# Side-chain changes in a minibinder for a Pseudomonas OmpA family protein

The target was an OmpA family protein from Pseudomonas: MPDPIHLDSLNLFDPGSAELKPGSTKLLINALVGIKAQPGWLVVISGHADARGDAAKNLDLSRARASAVRDWMQRMGDIPDSCFAVQGVAASQPVSSNDTLNGRAENRRVDIRLVPQGDACGELEAVGRSFRGREAA

The starting minibinder was: SEEEENAEDGKKALGVFLARIARIRAEVPDGSDASVAKATIAWIKTFSKNELSDIATALTAYIKAQQ

Predicted starting complex, target first:
Amino acid sequence: MPDPIHLDSLNLFDPGSAELKPGSTKLLINALVGIKAQPGWLVVISGHADARGDAAKNLDLSRARASAVRDWMQRMGDIPDSCFAVQGVAASQPVSSNDTLNGRAENRRVDIRLVPQGDACGELEAVGRSFRGREAA
Amino acid sequence: SEEEENAEDGKKALGVFLARIARIRAEVPDGSDASVAKATIAWIKTFSKNELSDIATALTAYIKAQQ
Repeated sequence: MPDPIHLDSLNLFDPGSAELKPGSTKLLINALVGIKAQPGWLVVISGHADARGDAAKNLDLSRARASAVRDWMQRMGDIPDSCFAVQGVAASQPVSSNDTLNGRAENRRVDIRLVPQGDACGELEAVGRSFRGREAA
Repeated sequence: SEEEENAEDGKKALGVFLARIARIRAEVPDGSDASVAKATIAWIKTFSKNELSDIATALTAYIKAQQ
């Protein structure tokens, strides 16, 4: 069984925001190409916050950041919802110092991992697609 | 180089668009160009202005690199 891939770490957000910044599309397209190179693997998206602000707010923010990236990937990449796992970890996993402006900017991020599956999630989406996409029936 | 990187980013953006349109063609009931165009327009309408601007910038960089 192949090891999970740590695909990318993307700094897409201003302080306090889960909106993708202008210019984010270049980074997101590069990540999407990497995701598409591993069809059927689970896409694990982890949102992060810097350590400023209260913990409950940071959890919501980090989760919203991961969701914003998942939503983008679904619109642009045609990746089934069943192929995503979205989580927020608040400020619990910094990659840089939260005591500096630059370090906090580096912590305001989304990490993307690709995890091999026993059953390819793309195959599961293909089986279930017809009933999932019939909301207007 | 930076120029090669920008052109490669534009090529990737183009590939994403072409792949999506090909999948739309496979999914429309009659496979017609008119049905593909209609579904493609519906898909493009899901993009934000910032997203469309970013995509246009990337494709423009690719076009410049080909000239």

All structures and outcomes described here come from computation, not from measurement.

## Around the target's D78, M76 and T25

The first trial made E27F in the binder's first helix, where the glutamate sat near a like charge, the target's D78. The predicted interaction was essentially undisturbed. F27 found no lasting contact, and removing the charge brought no gain, so any repulsion was probably minor. The starting design remained the parent, the best design so far and the basis for the next change.

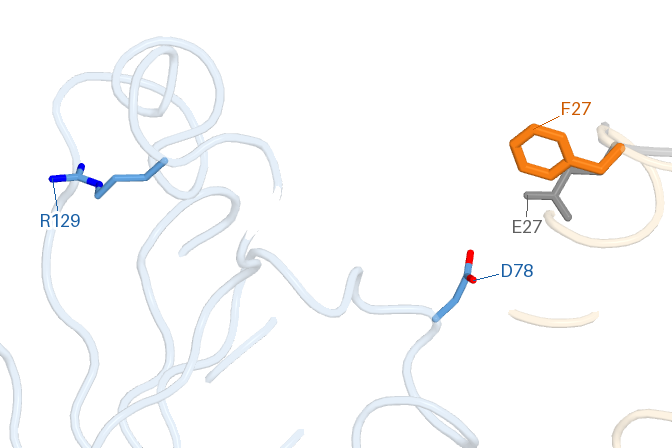
E27F near the target's D78, with the old side chain in gray, the new one in orange and target residues in blue. Each close-up shows one of several predicted models, with close polar atoms joined by dashes; the text counts only contacts that most of the models share.

D54H, in the third helix, replaced an aspartate that hydrogen-bonded to the target's T25 and the backbone of G23. For this variant, predicted binding deteriorated sharply. The binder could not be placed reliably on the target, suggesting that a bulky, mostly neutral ring was a poor substitute for the carboxylate.

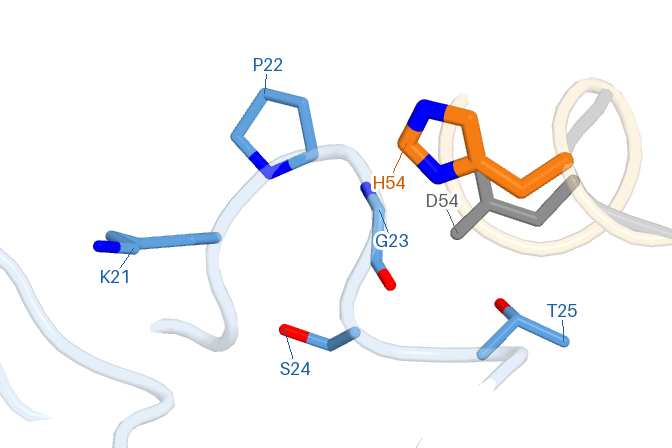
D54H beside the target's K21 to T25.

Next door, I55H changed an isoleucine that rested against the target's M76. It appeared to impair modelled binding severely. No dependable bound structure emerged, perhaps because histidine was too polar for this hydrophobic contact.

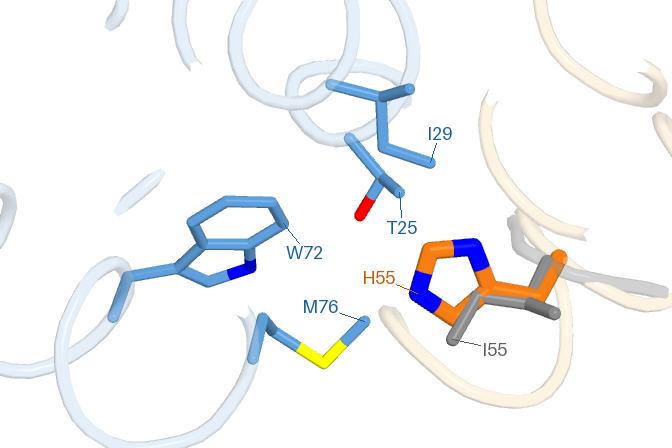
I55H laid onto the parent's pose, with the target's T25, I29, W72 and M76.

W43Q, in the second helix, removed a tryptophan that lay against the target's M76 and hydrogen-bonded to the backbone of R75. With it, the binder was predicted to hold the target about as firmly. Q43 only grazed the target's D78, but new contacts elsewhere, including a hydrogen bond from the binder's N6 to the target's K26, may have compensated. The parent kept W43.

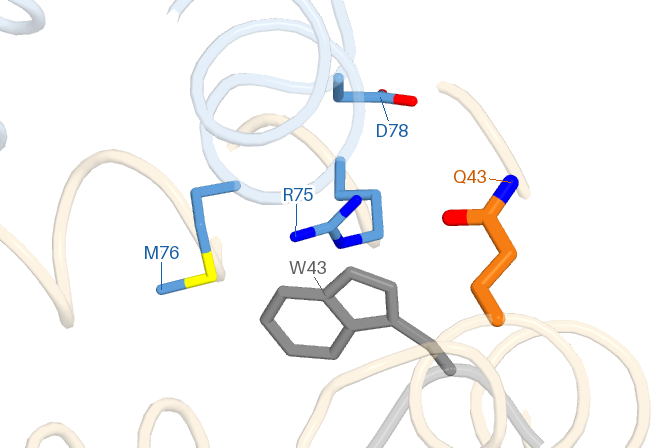
W43Q with the target's R75, M76 and D78.

## The third helix and the target's W72, R75 and G23

E51L replaced a glutamate that leaned on the target's W72 and formed a salt bridge with R75. Applied to this binder, it was predicted to be highly detrimental. The complex had no trustworthy arrangement, plausibly because leucine offered nothing to pair with the arginine's charge.

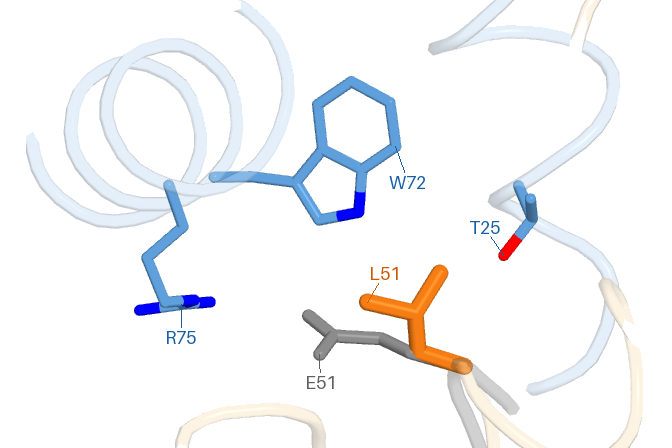
E51L facing the target's T25, W72 and R75.

E51D shortened that same salt-bridging glutamate by one carbon. With this change, the binder gripped the target better in the prediction. D51 kept the contacts with the target's W72 and R75 and added hydrogen bonds to T25 and W72. The shorter side chain probably placed its carboxylate where it could do both jobs. Nearby, the binder's I55 shifted from the target's M76 to T25, and this variant became the parent.

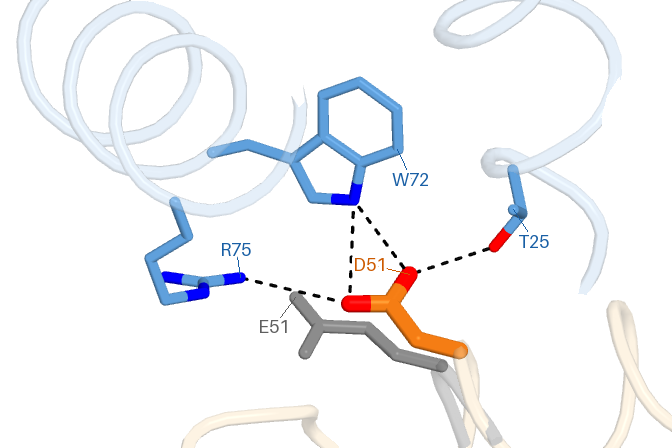
E51D facing the target's T25, W72 and R75.

D54E lengthened the aspartate that bonded to the target's G23 and T25. Due to this change, the modelled interaction was reinforced. E54 hydrogen-bonded to the target's backbone at G23, T25 and K26, where a loop runs into a helix. Backbone NH groups at the start of a helix are good partners for a carboxylate, and the extra length likely brought them within reach. The change was carried forward with E51D.

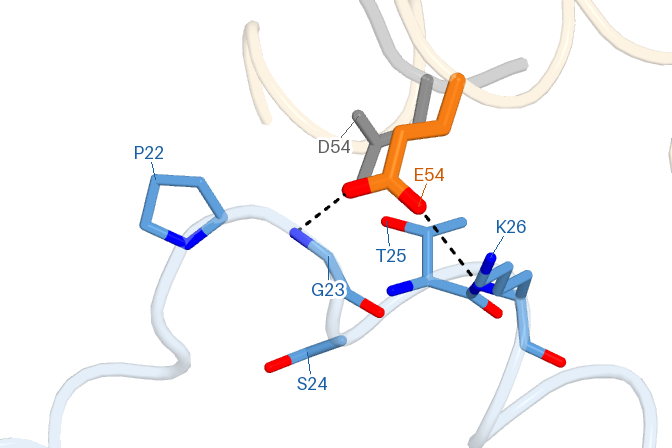
D54E beside the target's P22 to K26.

## Along the target's K26 to K36, and across to M76

K12A trimmed a first-helix lysine that hydrogen-bonded to the target's N30 and lay against V33. For this variant, computed binding deteriorated. A12 only brushed the target's I29, N30 and V33, so alanine was probably too short to cover this patch.

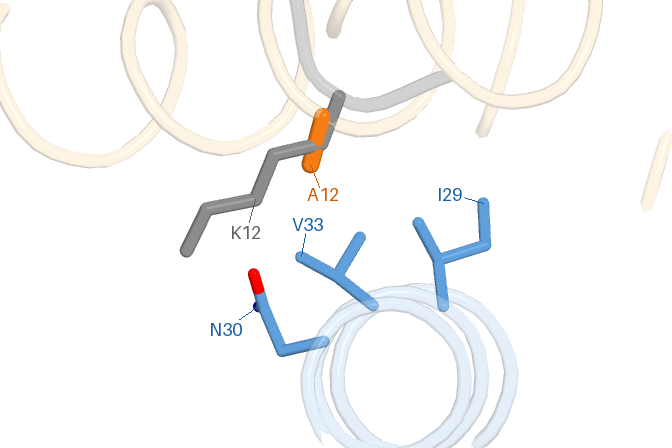
K12A opposite the target's I29, N30 and V33.

F47N, in the loop between the binder's second and third helices, replaced a ring that pressed on the target's M76. It appeared to impair predicted binding greatly. N47 hardly reached the methionine, and the binder's D51 lost its salt bridge with the target's R75. The phenylalanine may have both covered M76 and steadied the neighboring polar contacts.

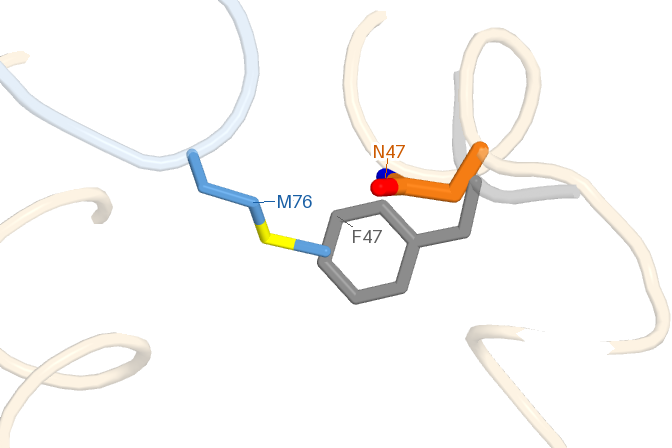
F47N next to the target's M76.

D9T changed a first-helix aspartate that sat against the target's K26. With it, the binder was predicted to hold the target more firmly. T9 touched the same lysine, while the binder's E54 gained a further hydrogen bond to the target's T25. The local contacts did not explain the gain, which may have come from a subtle shift in fit. D9T joined the parent.

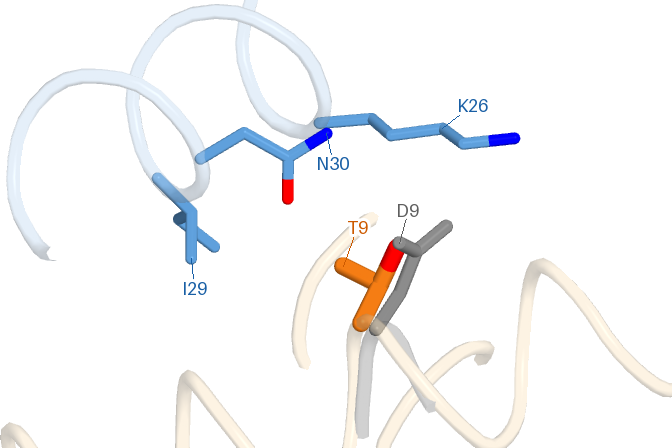
D9T with the target's K26, I29 and N30.

A19D put a charge at a first-helix position that had no consistent contact with the target. It was predicted to be neutral for binding. D19 just skimmed the target's K36 without forming a salt bridge, probably too loosely to matter, and the parent kept its alanine.

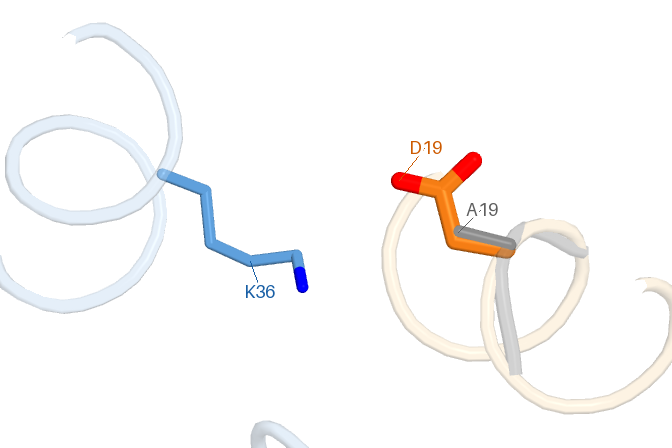
A19D near the target's K36.

K12I swapped the lysine touching the target's N30 and V33 for a branched hydrophobic residue. The modelled binder gripped the target worse. I12 settled against the target's I29 and V33 but could not hydrogen-bond to N30. Farther along, the binder's V16 left the target's L32, and its R20 traded a salt bridge with D78 for a bond to the backbone of R75. Branching so close to the backbone may have nudged the helix out of position.

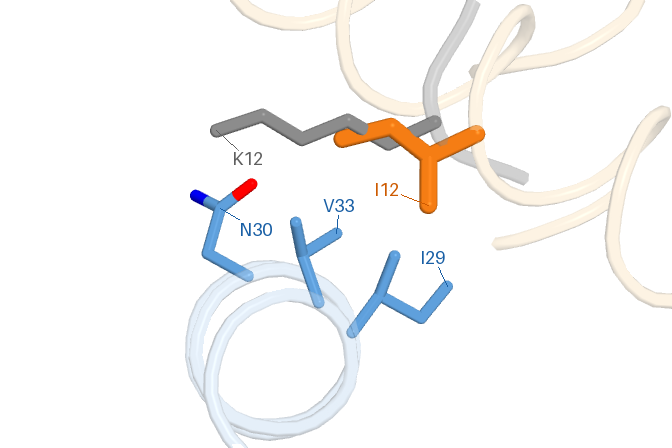
K12I opposite the target's I29, N30 and V33.

T9L enlarged the threonine resting on the target's K26. The computed interaction was largely undisturbed. L9 reached the target's I29 as well as K26, but the binder's D51 and E54 each lost some contact with the target's T25. These effects may have cancelled, and T9 stayed.

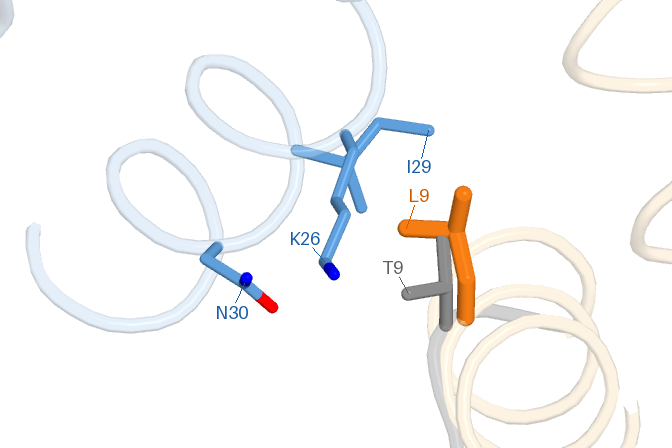
T9L with the target's K26, I29 and N30.

V16M lengthened a first-helix valine that touched the target's L32. For this variant, predicted binding persisted about unchanged. M16 spanned the target's L32 and M76, but the added contact perhaps only offset the cost of ordering a flexible side chain. The change was not kept.

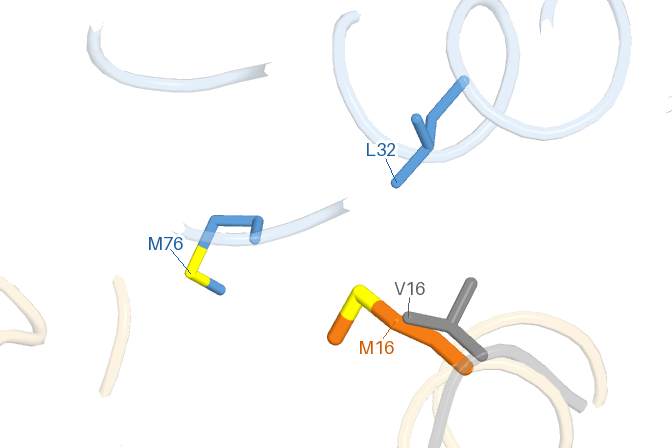
V16M with the target's L32 and M76.

K12L again replaced the lysine that met the target's N30 and V33. It appeared to have little effect on modelled binding. Like isoleucine, leucine lay against the target's I29 and V33, but the binder's V16 and R20 kept their contacts. Hydrophobic contact could apparently stand in for the hydrogen bond when the rest of the helix stayed in place. The parent retained K12.

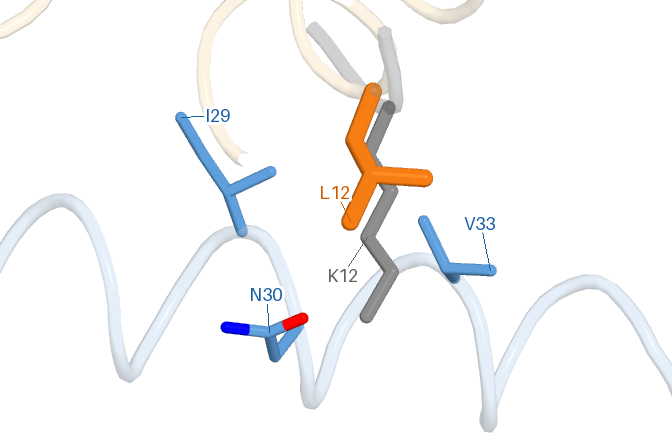
K12L opposite the target's I29, N30 and V33.

E5W, near the start of the first helix, replaced a glutamate that formed a salt bridge with the target's K26. With it, the binder was predicted to hold the target less firmly. W5 rested on the target's L27 instead, and the binder's N6 hydrogen-bonded to K26. These contacts apparently did not repay the lost charge pair.

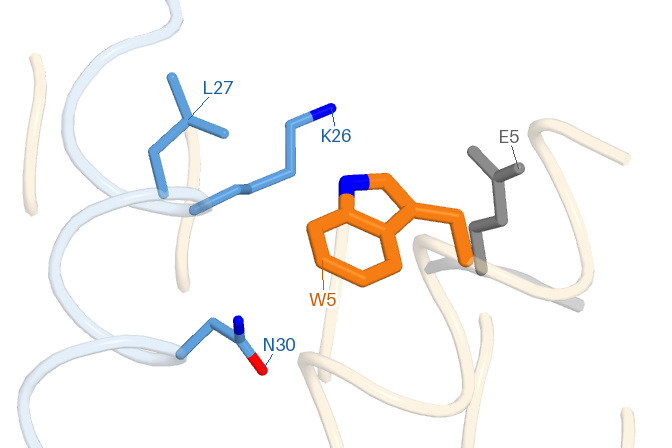
E5W with the target's K26, L27 and N30.

## The carboxylates around the target's T25

D51Q put a longer, neutral amide in place of the aspartate that bonded to the target's T25, W72 and R75. Applied to the parent, it was predicted to be strongly detrimental. Q51 made only glancing contact with those residues and the target's L20. The binder's V16 and F17 gained contact with the target's M76, but losing the salt bridge and hydrogen bonds likely mattered much more.

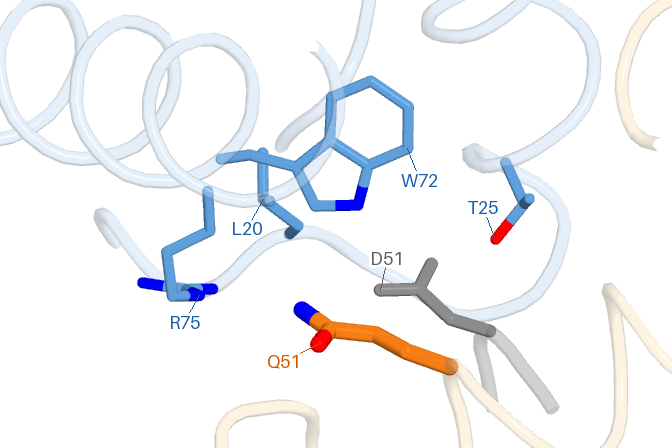
D51Q among the target's L20, T25, W72 and R75.

E54D restored the starting aspartate where glutamate had bonded to the target's backbone at G23, T25 and K26. With it, the binder gripped the target worse in the prediction. D54 still hydrogen-bonded to the target's T25, but its only backbone partner was G23. This supported the idea that reach mattered here.

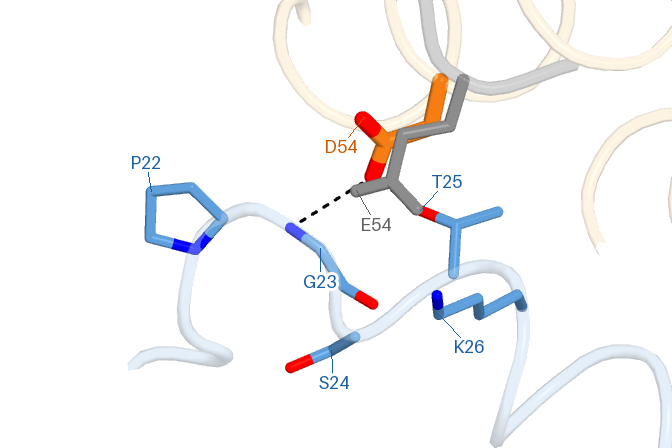
E54D beside the target's P22 to K26.

D51N kept the size of the aspartate that engaged the target's T25, W72 and R75, but removed its charge. Due to this change, the predicted interaction was badly undermined. N51 still hydrogen-bonded to T25 and W72, but it no longer nestled against them, and the salt bridge with R75 was gone. Together with the leucine and glutamine variants, this pointed to negative charge as the main need at position 51.

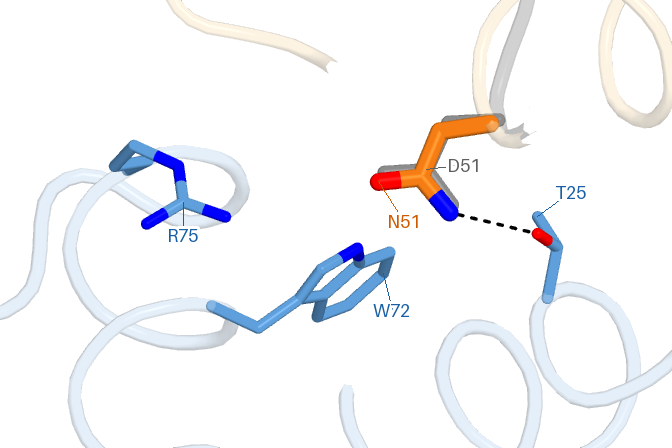
D51N facing the target's T25, W72 and R75.

## The whole interface

The best design overall carried D9T, E51D and D54E. It was predicted to bind far better than the start, and its interface was modelled with confidence.

Its sequence was: SEEEENAETGKKALGVFLARIARIRAEVPDGSDASVAKATIAWIKTFSKNDLSEIATALTAYIKAQQ

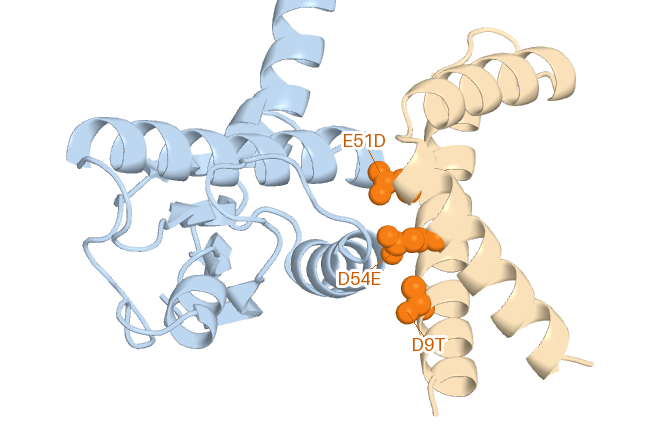
The final complex, with the target in pale blue, the binder in pale orange and the side chains changed by D9T, E51D and D54E as orange spheres.

Against this target, the predictions favor well-placed carboxylates on the binder's third helix. Position 51 does best with a short aspartate that pairs with the target's R75 and hydrogen-bonds to T25 and W72. Position 54 prefers the longer glutamate, which reaches the target's backbone at G23, T25 and K26. Beside them, the predictions favor keeping the binder's hydrophobic F47 and I55, against the target's M76 and T25 respectively.

On the first helix, they favor glutamate at position 5 to pair with the target's K26, threonine or leucine over aspartate at position 9, and lysine or leucine at position 12 to cover the target's V33. Binder positions 16, 19, 27 and 43 each tolerated the one change tried, without predicted benefit.

The predictions weigh most heavily against a neutral residue at binder position 51, histidine at 54 or 55, and asparagine at 47. To a lesser degree, they also disfavor alanine or isoleucine at 12 and tryptophan at 5.